The target was a P-loop containing nucleoside triphosphate hydrolase protein from Agaricomycetidae, or possibly one domain of it. Its site spanned strands and neighbouring loops, mixing nonpolar side chains with charged ones.

Target sequence: MTLNLNHAANIYLAVTLPPASSYLQQPASLGLLHPAAAHVGQVGAMPDVQLVSVPKEEWEISEAKREEILAAFRAVGRVDVQAPKQRAKRGGDEL

Starting nanobody (VHH): EVQLVESGGGLVQPGGSLRLSCAASGFTFSDSFMSWVRQAPGKGLEWIGRITPEDWTYYNPSLKSLVTISRDNSKNTLYLQMNSLRAEDTATYYCAKLTLDVEAGYDYGGMADYWGQGTTVTVSS

In silico complex, binder last:
Amino acid sequence: MTLNLNHAANIYLAVTLPPASSYLQQPASLGLLHPAAAHVGQVGAMPDVQLVSVPKEEWEISEAKREEILAAFRAVGRVDVQAPKQRAKRGGDEL
Amino acid sequence: EVQLVESGGGLVQPGGSLRLSCAASGFTFSDSFMSWVRQAPGKGLEWIGRITPEDWTYYNPSLKSLVTISRDNSKNTLYLQMNSLRAEDTATYYCAKLTLDVEAGYDYGGMADYWGQGTTVTVSS
């Protein structure tokens, strides 16, 4: 399943949940962990990786704001900040 | 240079058990998502499971009762324990290093950047 992302407007966090996490049953509740964040959906076919969006304008306020947001999600799982894919041009290029 | 070398394959009787190993080098093993996949003869790739740096595992639901993934960071080695093997488990088994790419749309939550050469398991009496 492919997520429809808008990297121009948002920063995305991939939240990997531990096996016993209560968020596995109600992953949309991840969107309640910080006012700047919204739950987007499941990454791939497995429920343990959930995607959260943060508006770029909130993310870019300060390092302190970024750490505040990250801390909220790191309390419940592993957080990986998602960058736009920059390697999409590898197919068919120089060798 | 990332290298992944699987070992431990061979011939095993139905109902038997086998532990596969994957020796990893060229990257920070303890910080990496790792996976096992397999390919039966004439079939496509089938994902077995994934382990995170926190040792959190998630398995293909059709296989979860048969397999256990673990890792030993002191040896940079990933393991796959398989039990109650059947003829349909005959396959080449691959270790994979994953990079989490949420836009790629892979089934079972992973994008393998690097693969090993594979180790062959044959389940036959």
């Amino acid at each position: 399943m492919t997520l429809n992302l808008n990297h121009a407007a948002n920063i995305y966090l991939a939240v990997t949940l531990p096996p016993a996490s209560s968020y596995l049953q109600q992953p949309a509740s991840l969107g309640l962990l910080h006012p700047a964040a919204a739950h987007v959906g499941q990454v791939g076919a497995m429920p343990d990786v959930q995607l959260v969006s943060v508006p770029k304008e909130e993310w870019e306020i300060s390092e302190a704001k970024r750490e505040e947001i990250l801390a909220a999600f790191r309390a419940v799982g592993r957080v990986d900040v998602q960058a736009p894919k920059q390697r999409a041009k590898r197919g068919g290029d120089e060798l | 240079e990332v290298q992944l070398v699987e070992s431990g394959g061979g011939l095993v009787q139905p109902g038997g058990s086998l532990r596969l190993s994957c020796a990893a080098s060229g990257f920070t093993f303890s910080d990496s998502f790792m996976s096992w996949v397999r390919q039966a003869p004439g079939k496509g790739l089938e994902w077995i499971g994934r382990i995170t740096p926190e040792d959190w595992t998630y398995y293909n639901p059709s296989l979860k009762s048969l397999v256990t993934i673990s890792r030993d960071n002191s040896k940079n080695t990933l393991y796959l324990q398989m039990n109650s093997l059947r003829a349909e488990d005959t396959a080449t088994y691959y270790c994979a290093k994953l990079t989490l790419d949420v836009e790629a749309g892979y089934d079972y939550g992973g994008m393998a950047d690097y693969w090993g050469q594979g180790t062959t398991v044959t389940v036959s009496s």

Numbering is sequential along each chain and follows no antibody scheme. The binder's CDR1 and CDR2 loops met target Arg78, CDR2 also covered target Thr16 to Pro19 and Met46 to Asp48, and CDR3 reached the area around target Val43. Every swap was made in the binder, on the best version so far, called the working design. However plausible, the structures and binding effects described here were computed, not measured.

## Round 1: positions 33 and 54

The binder with p.Phe33Tyr and p.Glu54Gln was a weaker predicted hit than the starting design. Both original residues had rested against target Arg78, and Glu54 had formed a salt bridge with it. Losing that negative charge was a plausible cost, but the variant could not be placed reliably, and tyrosine's added hydroxyl may also have mattered.

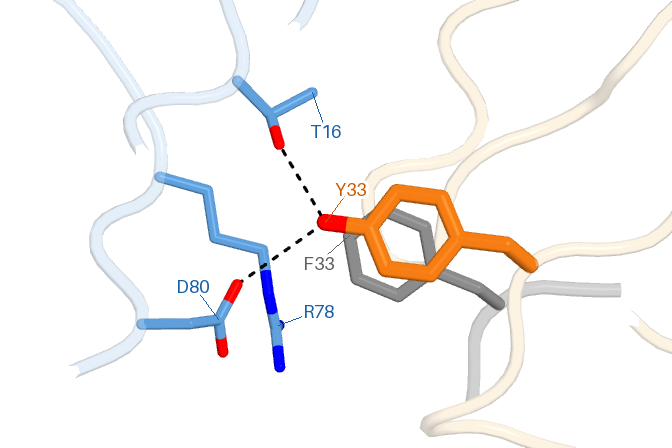
The p.Phe33Tyr swap, with the old side chain in gray, the new one in orange and target Thr16, Arg78 and Asp80 in blue. These views use one predicted model apiece and draw its polar contacts as dashes; a bond that most other predictions lack is treated as absent in the text.

## Round 2: positions 53 and 101

The variant with p.Pro53Tyr and p.Asp101Glu was predicted to bind far less strongly. Pro53 had sat against target Arg78, while Asp101 had only grazed target Gln82 and Lys85. Replacing a compact, rigid proline with a bulky aromatic seemed the more disruptive change, though no dependable model of the complex emerged to show it.

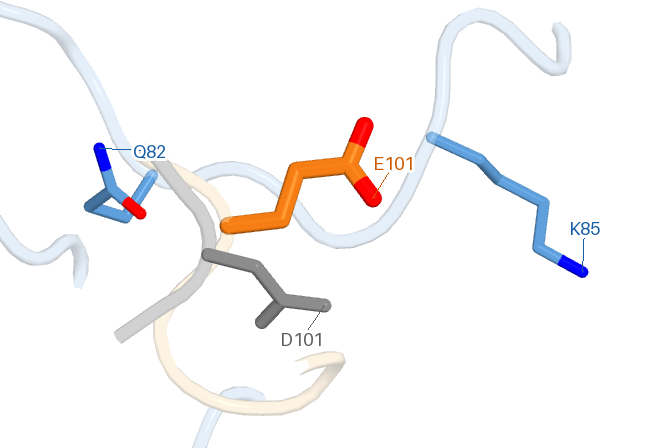
The p.Asp101Glu swap beside target Gln82 and Lys85.

## Round 3: positions 103 and 113

With p.Glu103Ser and p.Asp113Tyr present, the binder's hold was expected to loosen. Glu103 had lain against target Leu5 and hydrogen-bonded to target His7, whereas Asp113 had no regular partner. Serine may have been too short to reach those residues, but the variant's placement was uncertain.

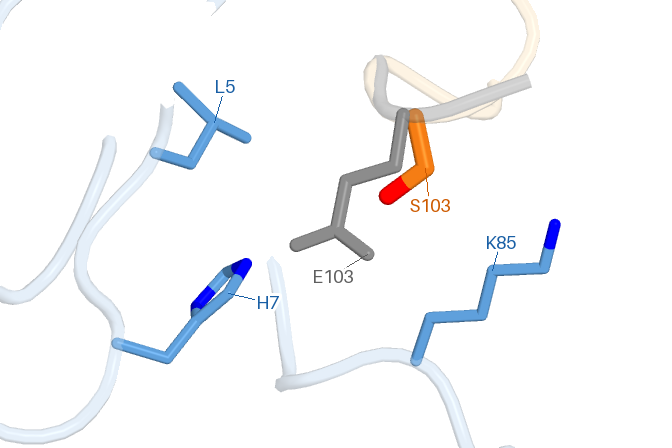
The p.Glu103Ser swap with target Leu5, His7 and Lys85.

## Round 4: positions 53 and 108

After p.Pro53Tyr and p.Tyr108Ile, predicted binding was much looser. Tyr108 had merely brushed target Ala45 and Met46, so Pro53, against target Arg78, had more contact to lose. The new contacts could not be established, but a second setback with tyrosine at 53 cast suspicion on that swap.

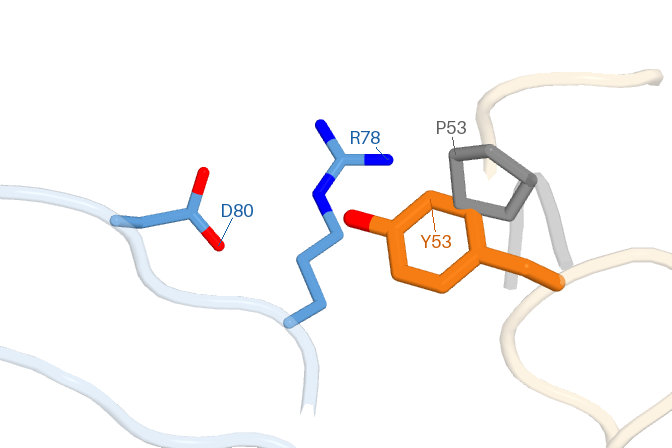
The p.Pro53Tyr swap near target Arg78 and Asp80.

## Round 5: positions 55 and 58

The binder with p.Asp55Ser and p.Tyr58Leu was a stronger predicted hit and became the working design. Position 55 made no lasting contact in either form. Leu58 kept tyrosine's contacts with target Met46 and Pro47 but not Asp48, and binder Trp47 lost its contact with target Met46. A smaller aliphatic side chain may have suited this nonpolar stretch better, although the two swaps were not tested separately.

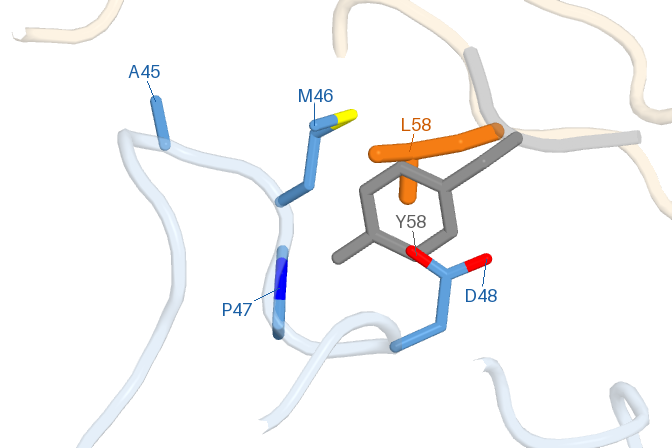
The p.Tyr58Leu swap with target Ala45, Met46, Pro47 and Asp48.

## Round 6: positions 31 and 52

The variant with p.Asp31Leu and p.Thr52Arg was computed to bind far less strongly than the working design. Asp31 had lightly touched target Arg78, as Thr52 had target Thr16. Removing an acid and adding a long, positive side chain could have caused repulsion or crowding, but there was no trustworthy bound structure to check.

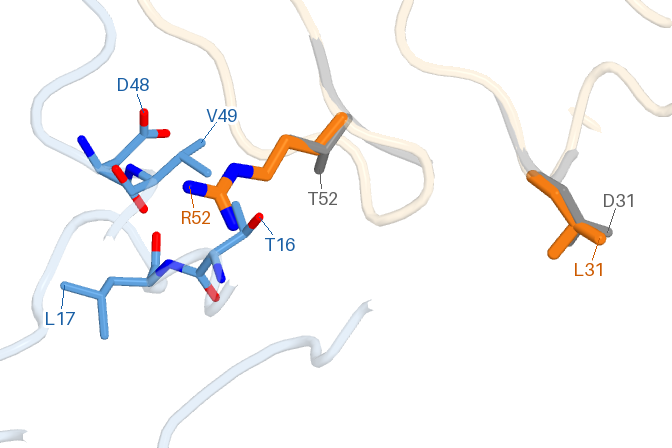
The p.Thr52Arg and p.Asp31Leu variant laid onto the earlier design's pose, with target Thr16, Leu17, Asp48 and Val49.

## Round 7: positions 31 and 53

With p.Asp31Gly and p.Pro53Leu in place, the modelled hold loosened greatly. Both original residues had bordered target Arg78, Pro53 closely and Asp31 faintly. Adding glycine and removing proline both tend to free the backbone, so the loops may have lost their shape. How the variant sat on the target remained unclear.

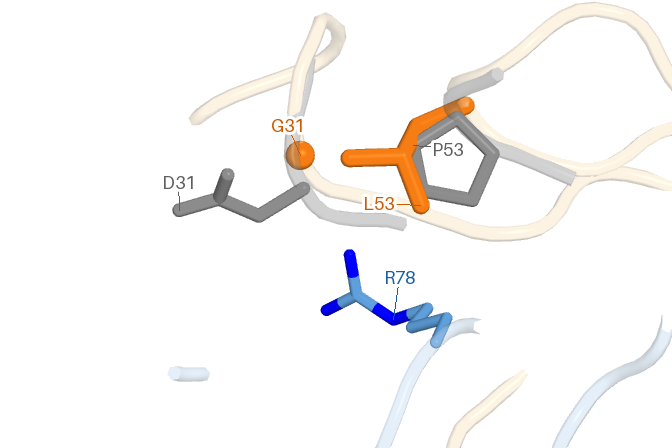
The p.Pro53Leu and p.Asp31Gly swaps around target Arg78.

## Round 8: positions 50 and 53

After p.Arg50Asn and p.Pro53Tyr, the binder was expected to bind much more loosely. Short, neutral asparagine could not reproduce Arg50's salt bridge to target Asp48, and the proline beside target Arg78 was gone again. With no reliable placement, the damage could not be assigned to either swap.

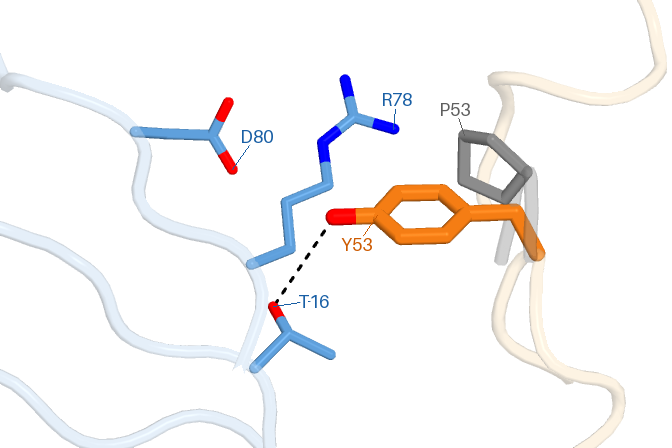
The p.Pro53Tyr swap with target Thr16, Arg78 and Asp80.

## Round 9: positions 53 and 113

The binder with p.Pro53Asp and p.Asp113Trp was a far weaker predicted hit. Asp53 formed a salt bridge with target Arg78, and position 113, previously free, skimmed target Lys89, Gly92 and Asp93. The binder shifted, gaining CDR3 contacts with target Leu3 and Gln82, while its Glu54 parted from target Arg78 and its Met111 from target Met46. The new contacts apparently did not repay those they displaced.

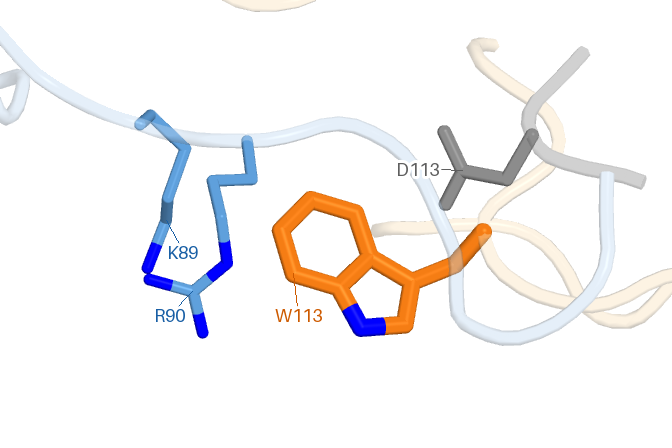
The p.Asp113Trp swap near target Lys89 and Arg90.

## Round 10: positions 102 and 105

The variant with p.Val102Met and p.Gly105Leu was predicted to bind less strongly. Met102 retained valine's contacts with target Val43, Leu51 and Gln82 and added Ala14. Leu105 found no steady partner where glycine had grazed target Met1, and binder Met111 again left target Met46. The added bulk may have extended one contact while unsettling the rest of CDR3.

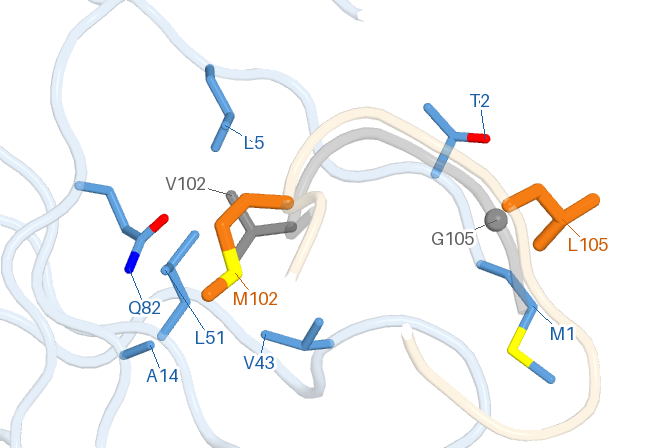
The p.Val102Met and p.Gly105Leu swaps among target residues including Met1, Ala14, Val43, Leu51 and Gln82.

## Round 11: positions 104 and 109

With p.Ala104Tyr and p.Gly109Tyr present, the predicted hold tightened, and both swaps joined the working design. Neither position had engaged the target consistently, and afterwards only Tyr104 touched it, faintly, at target Arg87. Binder Tyr108, however, gained a hydrogen bond to the backbone of target Ala45. The benefit may therefore have been indirect, through the shape of CDR3.

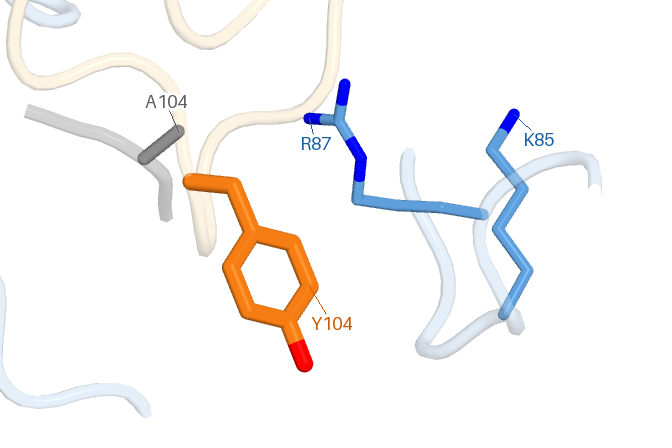
The p.Ala104Tyr swap beside target Lys85 and Arg87.

## Round 12: positions 50 and 53

After p.Arg50Met and p.Pro53Tyr, computed binding was far looser. Arg50 had leaned on target Met46 and paired with target Asp48, and methionine could imitate its nonpolar stem but not its charge. The variant had no convincing bound arrangement, and losing Pro53 beside target Arg78 was again an alternative explanation.

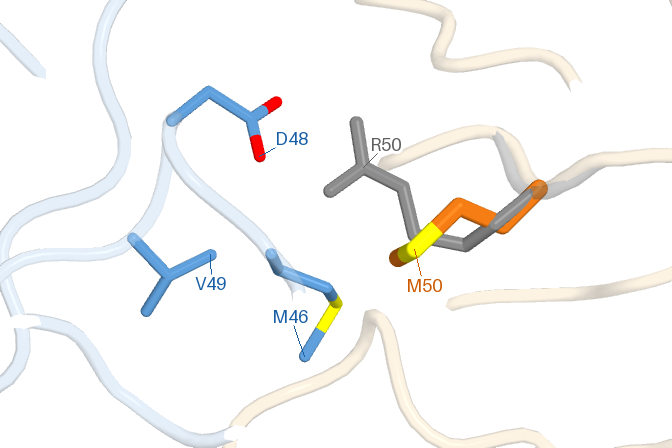
The p.Arg50Met swap, with the variant laid onto the earlier design's pose beside target Met46, Asp48 and Val49.

## Round 13: positions 55 and 58

The binder with p.Ser55Asp and p.Leu58Tyr was a much weaker predicted hit. This reversed round 5. Position 55 still had no stable contact, while Tyr58 met target Met46 but lost leucine's contact with Pro47. Binder Tyr108 also lost its bond to target Ala45, and binder Met111 its contact with target Met46. The larger ring may have disturbed how CDR2 and CDR3 shared this target loop.

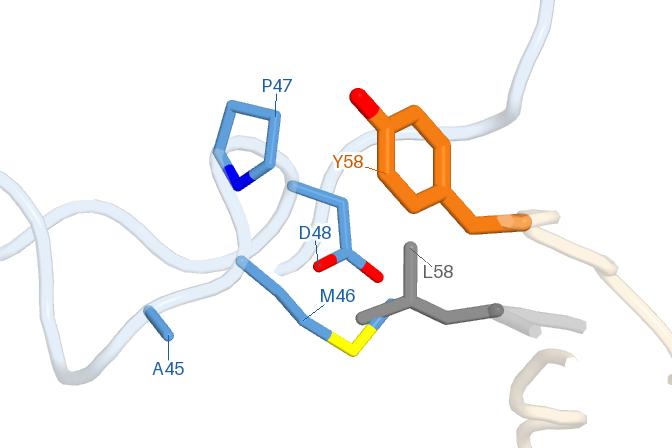
The p.Leu58Tyr swap with target Ala45, Met46, Pro47 and Asp48.

## Round 14: positions 33 and 50

The variant with p.Phe33Arg and p.Arg50Lys was expected to bind far less strongly. Lys50 preserved the contacts with target Met46 and Asp48. Where Phe33 had covered target Thr16 and Arg78, Arg33 hydrogen-bonded to the threonine and paired with target Asp80, but put a positive charge close to the arginine.

Binder Asp101 gained a salt bridge to target Lys85, while binder Val102 and Met111 left target Leu5 and Met46, respectively. Repulsion and lost packing plausibly outweighed the new polar contacts.

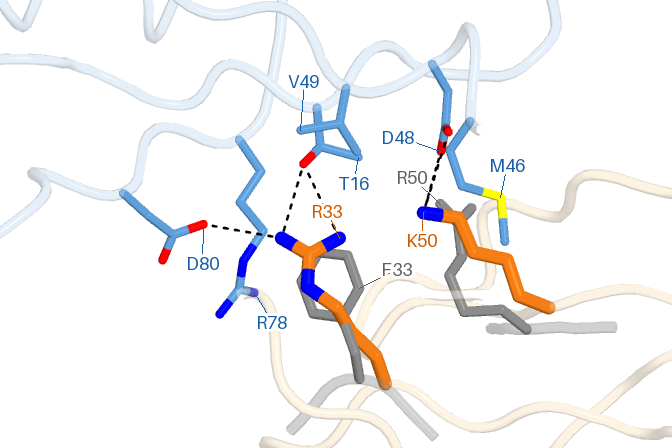
The p.Phe33Arg and p.Arg50Lys swaps with target Thr16, Met46, Asp48, Val49, Arg78 and Asp80.

## Round 15: positions 105 and 112

With p.Gly105Ala and p.Ala112Ile in place, the modelled hold tightened, and both swaps were carried forward. Position 105 traded a backbone hydrogen bond with target Gly44 for packing against target Val43, while position 112 remained without a steady partner. Binder Leu100 gained a backbone hydrogen bond to target Gln82, although binder Val102 left target Leu5 and binder Tyr108 lost its bond to target Ala45. Alanine's methyl may have fitted where round 10's leucine did not, but Ile112 could also have helped indirectly.

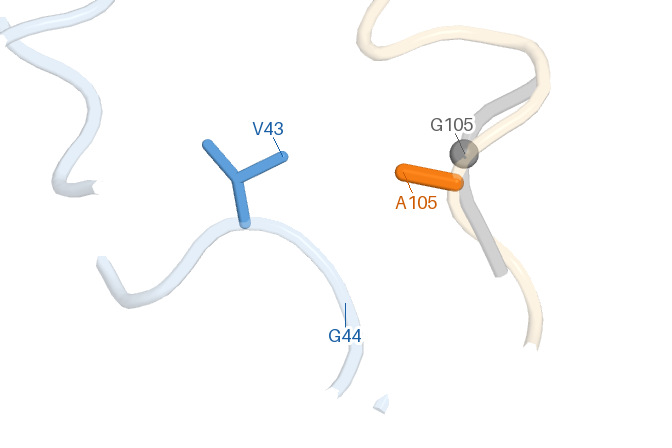
The p.Gly105Ala swap beside target Val43 and Gly44.

## Round 16: positions 50 and 104

After p.Arg50Phe and p.Tyr104Gln, the binder was predicted to bind much more loosely. Arg50's salt bridge to target Asp48 gave way to a phenyl ring against target Thr16, and binder Leu58 now touched that aspartate. Position 104 had no consistent contact before or after. The likeliest cost was leaving the target's acid with a nonpolar neighbour in place of a countercharge.

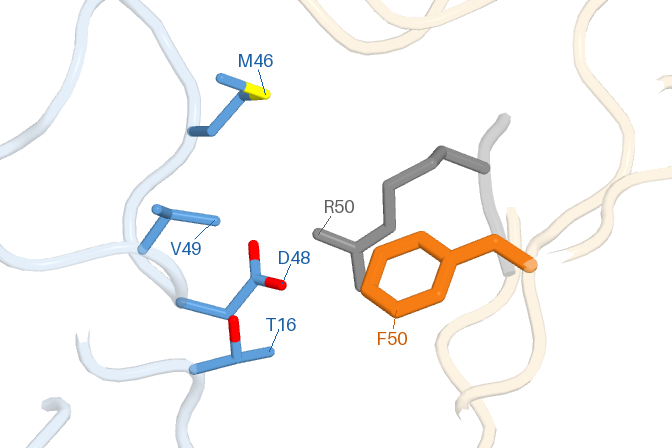
The p.Arg50Phe swap with target Thr16, Met46, Asp48 and Val49.

## Round 17: positions 56 and 58

The binder with p.Trp56Ser and p.Leu58Phe was a far weaker computed hit. Trp56 had spread across target Thr16, Leu17, Pro18 and Pro19, a surface serine was too small to cover. Phenylalanine also restored a ring where Leu58 had met target Met46 and Pro47. Either change could have hurt, and the variant's own contacts were too uncertain to read.

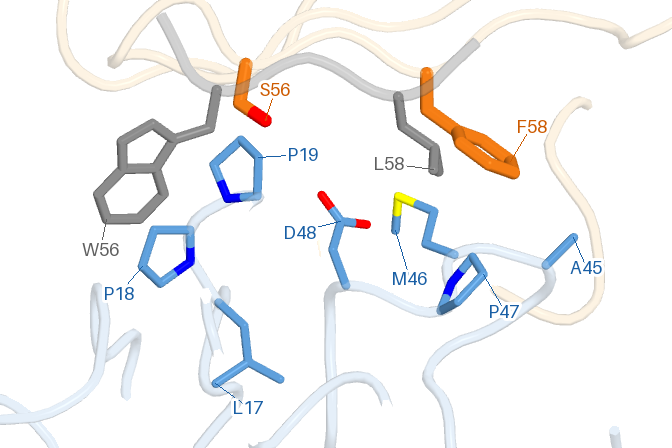
The p.Trp56Ser and p.Leu58Phe swaps with target Leu17 to Pro19 and Ala45 to Asp48.

## Round 18: positions 100 and 108

The variant with p.Leu100Val and p.Tyr108Phe was predicted to bind less strongly. Val100 kept the backbone hydrogen bond to target Gln82 but lost leucine's contact with target Asp80. The ring at 108 moved from target Ala45 to Met46, and binder Val102 regained target Leu5. Either the shorter reach at 100 or the missing hydroxyl at 108 might have explained the decline.

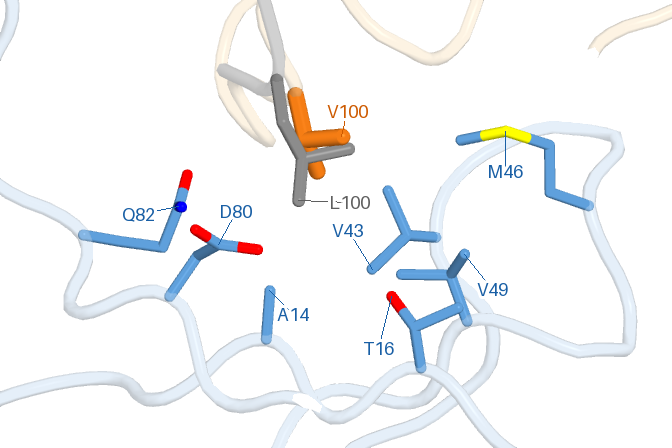
The p.Leu100Val swap among target residues including Val49, Asp80 and Gln82.

## Round 19: positions 31 and 54

With p.Asp31Glu and p.Glu54Tyr present, the hold was expected to loosen sharply. Glu31 turned a glancing contact with target Arg78 into a salt bridge and a backbone hydrogen bond. Tyr54 still lay against that arginine but lacked glutamate's charge. As in round 9, a salt bridge from another position seemed a poor substitute for the one from Glu54.

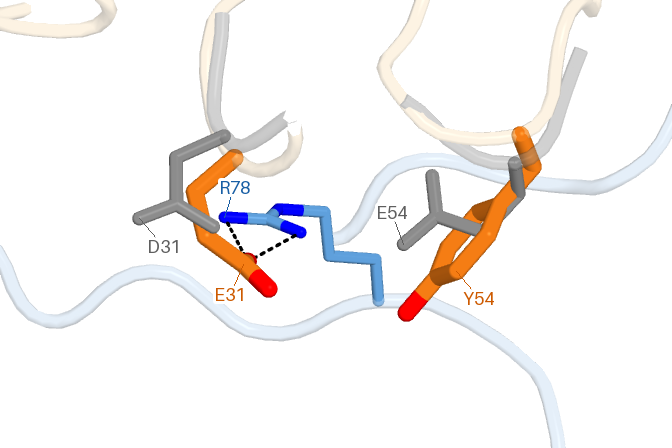
The p.Glu54Tyr and p.Asp31Glu swaps around target Arg78.

## The resulting design

The best design came from round 15 and was predicted to bind far better than the start, with a confidently modelled interface. It carried p.Asp55Ser, p.Tyr58Leu, p.Ala104Tyr, p.Gly105Ala, p.Gly109Tyr and p.Ala112Ile.

Final sequence: EVQLVESGGGLVQPGGSLRLSCAASGFTFSDSFMSWVRQAPGKGLEWIGRITPESWTLYNPSLKSLVTISRDNSKNTLYLQMNSLRAEDTATYYCAKLTLDVEYAYDYYGMIDYWGQGTTVTVSS

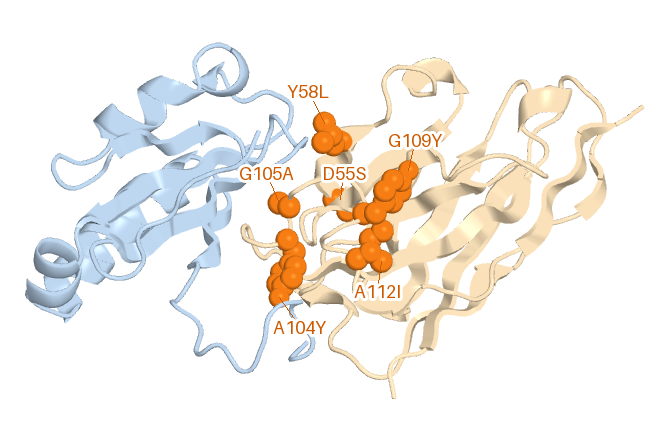
The whole final complex, with the target pale blue, the binder pale orange and the side chains that differ from the start as orange spheres.

The predictions favored keeping two charge pairs: binder Glu54 with target Arg78, and binder Arg50 with target Asp48. Around these, they favored aromatic Phe33 and compact Pro53 against target Arg78, and the broad ring of Trp56 over target Thr16 to Pro19.

On the more nonpolar surface, they favored modest aliphatic side chains: Leu58 on target Met46 and Pro47, Val102 on target Val43 and Leu51, and Ala105 on target Val43. In CDR3, Leu100 and Val102 also made backbone hydrogen bonds to target Gln82, while Glu103, Tyr108 and Met111 met target His7, Ala45 and Met46, respectively. The retained swaps at 55, 104, 109 and 112 had little direct contact, so any benefit from them was probably indirect.

Because swaps came in pairs, each individual preference remained an inference. Overall, the predictions argued against replacing binder Pro53, removing the charge at 50 or 54, placing a positive side chain beside target Arg78, shortening 56, 100 or 103, and putting bulky side chains at 58 or 105.